User: The target is the plasmid stabilization system protein ParE from Hyphomicrobiales.

Target sequence: MTKFTPTAAAFIRKERSYLIGNSRAAARRFVEDIGSVVRMLNEYPQAGAELDLLKGTPLQGVRRWVKGNYTFDYELDAEGEAVVILVRHHAQDDPFLTYEPDDNEDCDP

Starting minibinder: SAFKREIKQIIEILKEKLKHLSPEAREFLEKFFAKVEEILEEEDREEALKRLNDLIDEYARLASSMDDSAVRAVVELLRKLVSQADSN

The two are predicted to dock like this:
Amino acid sequence: MTKFTPTAAAFIRKERSYLIGNSRAAARRFVEDIGSVVRMLNEYPQAGAELDLLKGTPLQGVRRWVKGNYTFDYELDAEGEAVVILVRHHAQDDPFLTYEPDDNEDCDP
Amino acid sequence: SAFKREIKQIIEILKEKLKHLSPEAREFLEKFFAKVEEILEEEDREEALKRLNDLIDEYARLASSMDDSAVRAVVELLRKLVSQADSN
């Protein structure tokens, strides 16, 4: 089962509250996107891209998945289950994606 | 810029993954990260990279006197990131 660190969970709660106050449609999409990522990571925890640059470093094994306007940095625990470390808003004004050699190809809604 | 964003993102992840370190190691790394983030405010990319390399050399020397391999590995990770940015 996919787990979230306290930091990642706090971001999700704060972002949801912010979106509810601004756009119910955006809040609905955010909740749907979180659910989609959780389902995907429950079945395919290894699907997120791992960067060669991080091999042999303290971040070895950190993976990235993009869904909607958000980036999910996660790792696998000892049982091979996903642990989401950080959730961030994807910058819309930056055309470069620094950690995504792979697209989100194994999304299973 | 892309390299500044990447380094800032890496620092955020490191802070999460390294919460278990001793208070001394965490304080050392927080000071290191703060200086890195200060240098990233430099608008001139080449000047920022030069200052980052100098900082990394300084902190690598300081880390060699510490008995914590994670601290040394973090400094070396930042060196790799800066080296990758410099090669583009």

Advisor: All structures and outcomes here come from computational prediction and have no experimental confirmation.

User: Does A2G make this binder stickier to the target?

Advisor: No, it is predicted to be about equally sticky. A2, in the binder's first helix, only grazes target D94, and glycine makes no lasting contact. A few contacts shift elsewhere, but the methyl group seems dispensable. The starting design remains the parent.

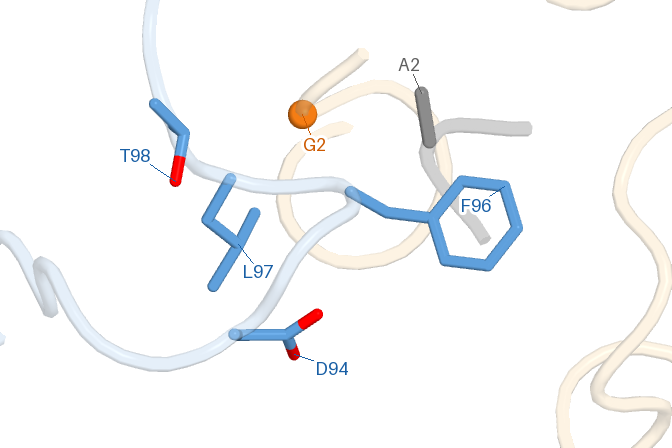
A2G near target D94, F96, L97 and T98, with the old side chain gray, the new one orange and target residues blue. Each close-up shows one of several predicted models, with close polar atoms joined by dashes; the description keeps to bonds found in a majority of the models.

User: Does L18T strengthen how the binder holds onto the target?

Advisor: Yes, it strengthens predicted binding. L18, in helix 1, has no stable target contact, and threonine only brushes target L59. However, the binder repositions: its I10 and I13 leave target L59, its R5 leaves D94, its I10 gains L53, and its L77 gains L53 and L54. The benefit may come from this new seating against the target's leucines. This mutant becomes the parent.

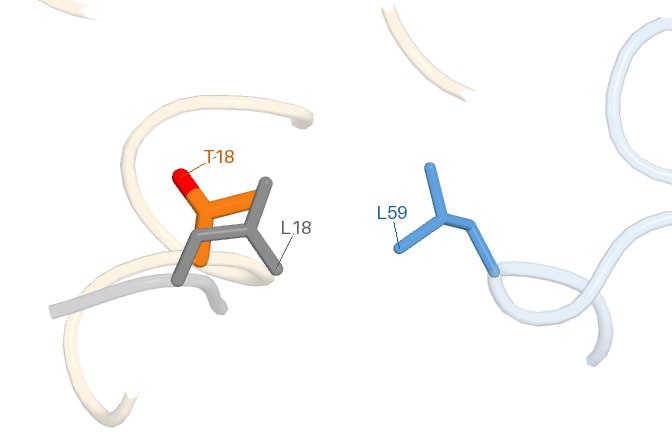
L18T beside target L59.

User: Would E16K strengthen how the binder grips the target?

Advisor: No, it weakens the predicted grip. E16, in helix 1, hydrogen-bonds to target T7 and rests against T7 and I85. With lysine, the binder has no reliable placement. Reversing the charge removes a hydrogen-bond acceptor that probably suits the threonine hydroxyl. The parent stays.

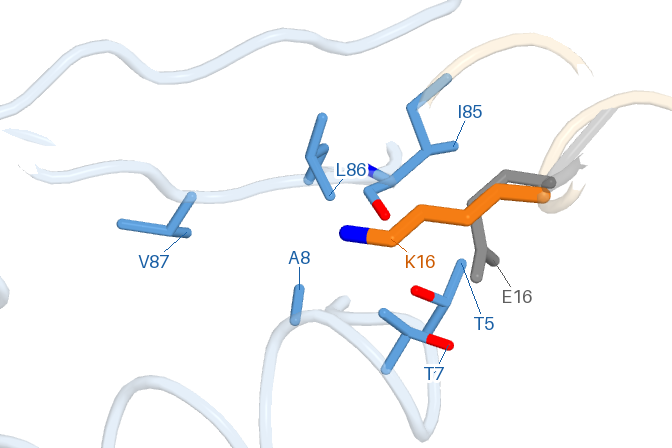
E16K laid onto the parent's pose, near target T5, T7 and I85.

User: Would E12I, L14R and E16Q leave the binder binding any differently from the parent?

Advisor: Yes, much more weakly, by prediction. In helix 1, E12 lies against target L86, L14 skims target L54 and L59, and E16 bonds to target T7. The mutant's position is uncertain. Arginine may be unwelcome among leucines, and glutamine lacks glutamate's charge, but the three effects cannot be separated. None is kept.

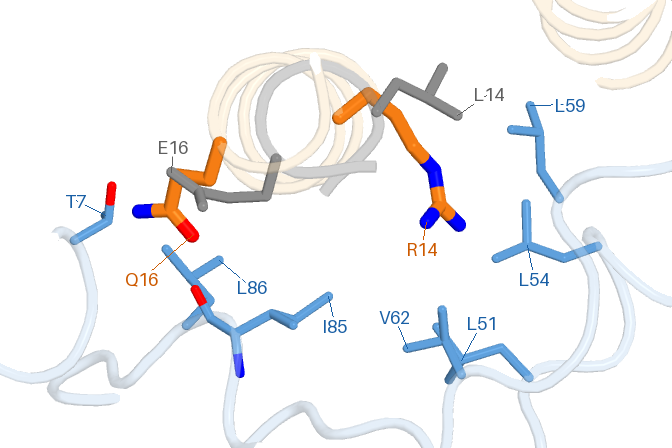
L14R and E16Q laid onto the parent's pose, near target T7, L54, L59 and I85.

User: Should I prioritize R5H when choosing which binders to make?

Advisor: There is no particular reason to, as expected binding is about unchanged. R5, in helix 1, forms a salt bridge with target D93, whereas histidine sits against target F96 and L97. The ring's contacts may offset the lost charge pair. The parent keeps R5.

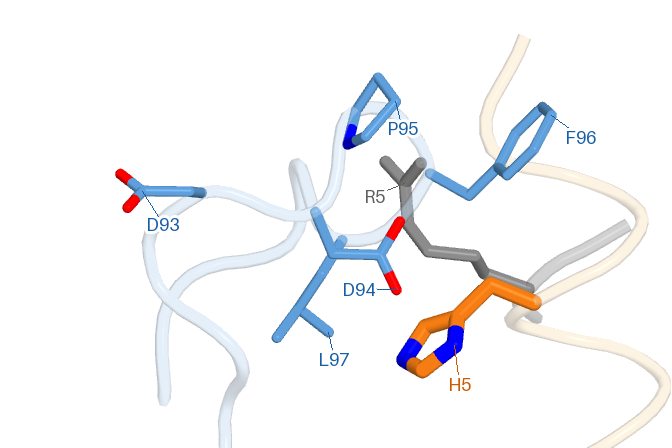
R5H near target D93, F96 and L97.

User: Explain what K17R, A70Q and K80R do to binding.

Advisor: They impair modelled binding. K17, in helix 1, lies along target L59 and V62 and forms a salt bridge with E75. In the binder's helix 4, A70 lightly touches target L59 and K80 leans on target L53. The mutant finds no convincing pose. Both arginines preserve charge, so their bulk, or a polar glutamine beside L59, could be responsible. All three are dropped.

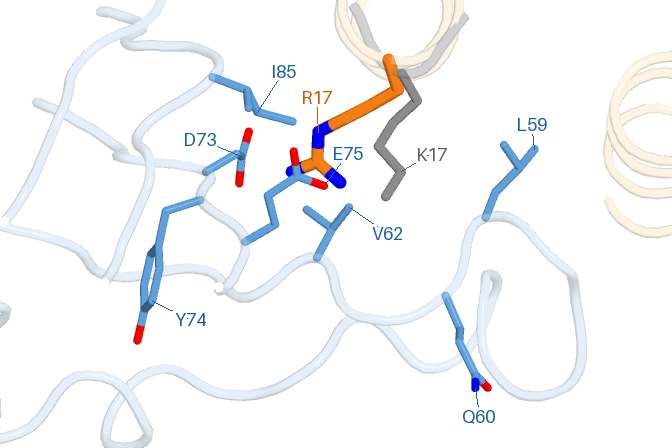
K17R laid onto the parent's pose, near target L59, V62 and E75.

User: Does E16S make the binder stickier?

Advisor: No, it is predicted to be far less sticky. E16's contacts with target T7 and I85 give way to an unresolved binding position. Serine can hydrogen-bond but is short and neutral. Together with the lysine result, this suggests that the site favors glutamate's reach and charge. E16 stays.

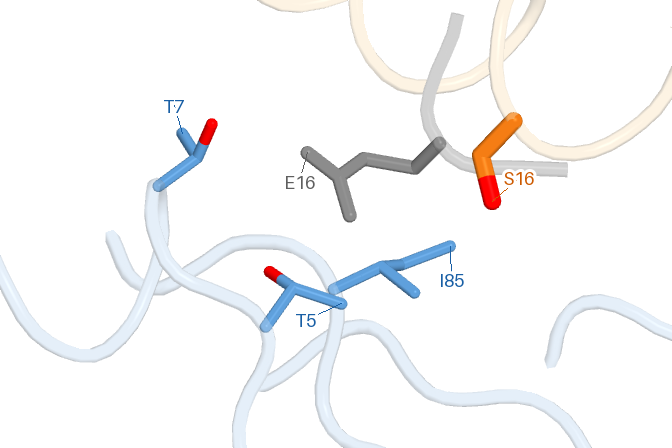
E16S near target T5, T7 and I85.

User: Do K17E, K19T and A73V strengthen the binder's hold?

Advisor: No, predicted binding gets much weaker, and no dependable pose emerges. In the parent, K17 pairs with target E75, the loop residue K19 hydrogen-bonds to target T7, and A73 in helix 4 meets target P58. Glutamate could repel E75, threonine may fall short of T7, and valine may crowd P58. Their shares are unknown, and none carries forward.

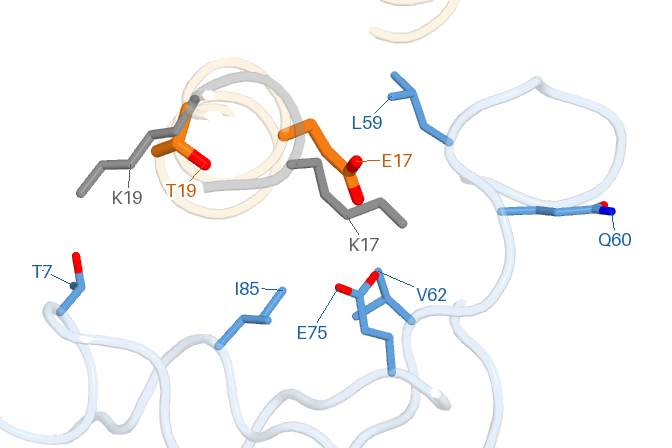
K17E and K19T laid onto the parent's pose, near target T7, L59 and E75.

User: Would N53R, A70I and L77I strengthen the grip?

Advisor: Yes, they greatly strengthen predicted binding. In helix 4, I70 rests against target L59, which alanine hardly reached. I77 retains leucine's contacts with target L53 and L54 and adds T57 and L59. Binder E16 also gains a hydrogen bond to target T5. Binder position 53, in helix 3, makes no regular contact before or after. Fuller coverage of the hydrophobic patch is a plausible explanation, though no single change can claim the gain. This mutant is the new parent.

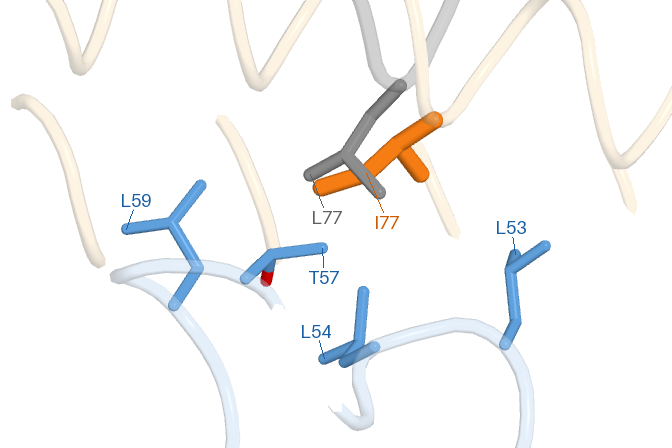
L77I against target L53, L54, T57 and L59.

User: Would R5A, E16K and I77V make it bind any differently?

Advisor: Yes, it is expected to bind far more weakly. Alanine loses R5's contact with target D93. K16 bonds to target T7 but loses T5. The shorter V77 retains target L53 and L54 but not T57 or L59. Binder L14 and V74 now reach target L59, apparently without making up for these combined losses. The parent stands.

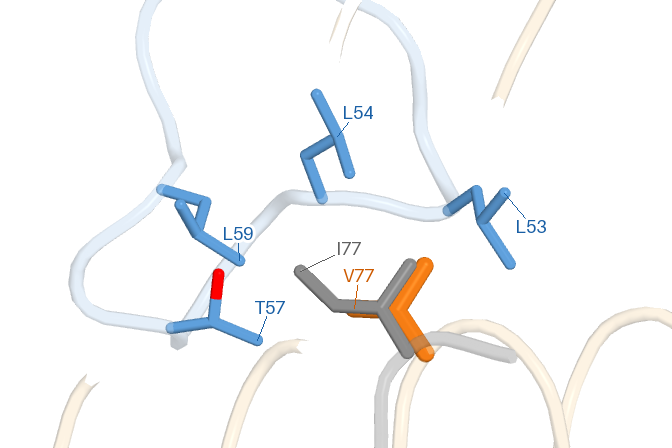
I77V near target L53, L54, T57 and L59.

User: Should I prioritize I13L, E16K and L81Q?

Advisor: No, deprioritize them, because predicted binding falls. I13, in helix 1, contacts target V62, D73 and L86, and leucine swaps D73 for I85. K16 again loses target T5. Q81, in helix 4, still meets target L53, but with a polar side chain. The binder also shifts, and its I77 loses target L59. E16K may contribute, since it hurts alone in an earlier parent. Nothing is retained.

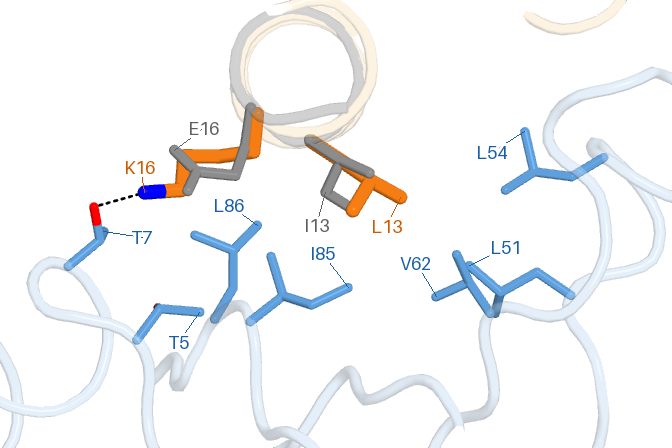
I13L and E16K near target T5, T7, V62, I85 and L86, with the parent laid onto the new pose.

User: Explain what I70D, I77N and K80A do.

Advisor: They severely impair modelled binding, leaving no trustworthy placement. In the parent, these helix 4 residues cover target L53, L54, T57 and L59. Aspartate and asparagine bring polar groups to a largely greasy surface, while alanine removes the lysine's long carbon chain from target L53. Together they probably dismantle the hydrophobic fit, and they are discarded.

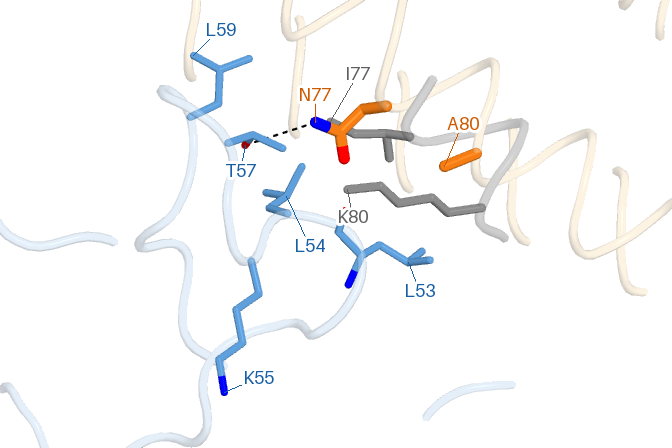
I77N and K80A near target L53, L54, K55, T57 and L59.

User: Do A2W, I13M and Q84E make the binder stickier?

Advisor: No, the prediction is less sticky. Binder position 2 has no persistent contact either way. M13 touches target L54 in place of I13's V62, D73 and L86. E84, in helix 4, loses glutamine's faint contact with target L53, and binder E16 loses its bond to target T5. Methionine's displacement is a reasonable suspect, although it is not isolated. The parent is unchanged.

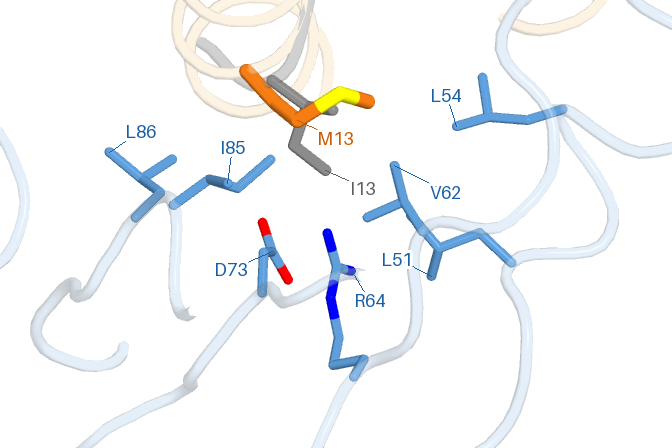
I13M near target L54, V62, D73 and L86.

User: Does I77M strengthen the hold?

Advisor: No, computed binding gets much weaker. Methionine touches the same target residues as isoleucine, L53, L54, T57 and L59, so the contacts do not explain the drop. Isoleucine's compact, less flexible shape may fit better, which suggests that hydrophobicity alone is insufficient here. I77 stays.

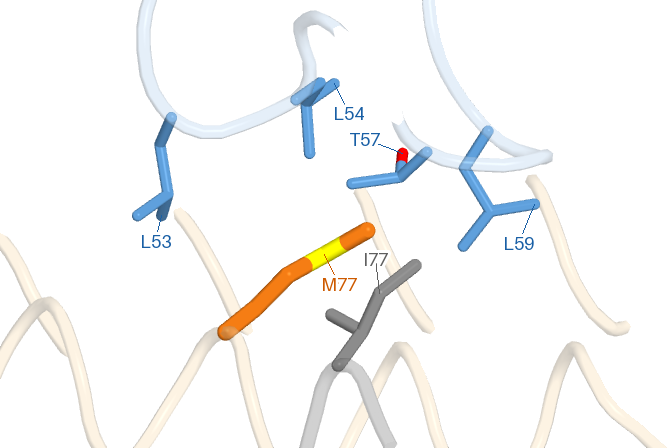
I77M against target L53, L54, T57 and L59.

User: Would L49F tighten the grip?

Advisor: No, predicted binding stays roughly where it was. Neither side chain at this helix 3 position engages the target consistently, so the aromatic ring presumably has little to offer the interface. The parent keeps L49.

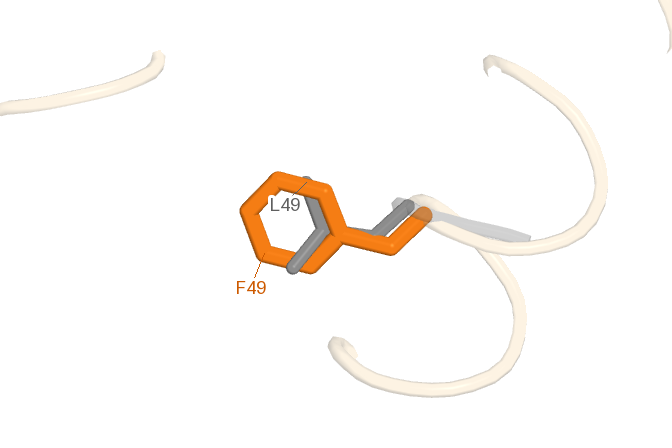
L49F, with the parent laid onto the new pose and no target residue close enough to draw.

User: Would S69E leave it binding any differently?

Advisor: No, essentially no differently in the predictions. S69, in helix 4, makes no sustained contact, while glutamate reaches target P58. Proline offers no charged partner, which may be why the extra contact adds little. The change is not adopted.

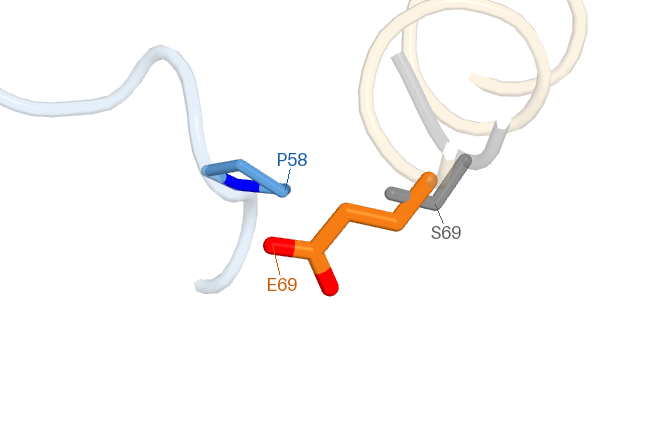
S69E beside target P58.

User: Should I prioritize S1M, R5W and E12W?

Advisor: No, deprioritize them, as expected binding falls. The binder's N-terminal residue remains free of stable contacts. W5 gives up R5's contact with target D93 without finding another, while W12 settles against target L86, which E12 only grazes. The loss at position 5 may outweigh that gain, but the causes are entangled. The parent is retained.

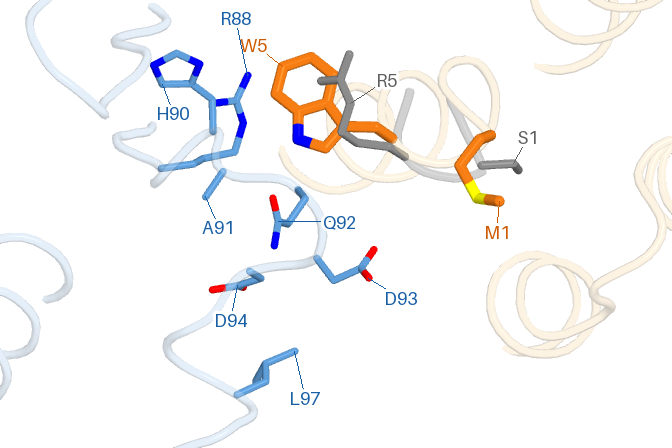
R5W and S1M near target R88, D93, D94 and L97.

User: Which design is best overall, and what does this target want?

Advisor: The best design carries L18T, N53R, A70I and L77I. It is predicted to bind far better than the start, with a confidently modelled interface.

Final sequence: SAFKREIKQIIEILKEKTKHLSPEAREFLEKFFAKVEEILEEEDREEALKRLRDLIDEYARLASSMDDSIVRAVVEILRKLVSQADSN

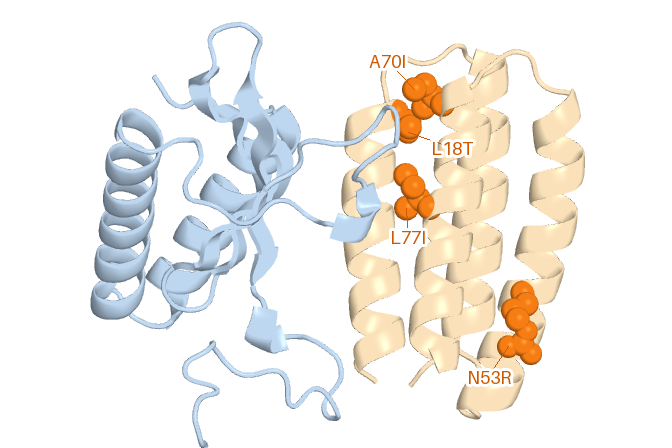
The final complex, with the target pale blue, the binder pale orange and side chains that differ from the start as orange spheres.

The predictions favor hydrophobic coverage of target L53, L54, T57, P58 and L59, supplied by binder I10, I70, A73, I77, L81 and the carbon chain of K80. Shape appears especially important at binder position 77, where isoleucine clearly beats methionine. T18 is favored too, probably through how the binder seats itself.

Along helix 1, they favor E16 for hydrogen bonds to target T5 and T7. The best design also keeps I13 against target V62, D73 and L86, K17 paired with target E75, and K19 bonded to target T7, although these are only altered in combinations. Its R5 and Q9 meet target D93, and histidine is tolerated at position 5 in an earlier parent.

The predictions argue against replacing E16 and, less directly, against reversing K17's charge or putting polar or smaller residues at binder positions 70 and 77. The single changes at peripheral binder positions 2, 49 and 69 offer little predicted benefit.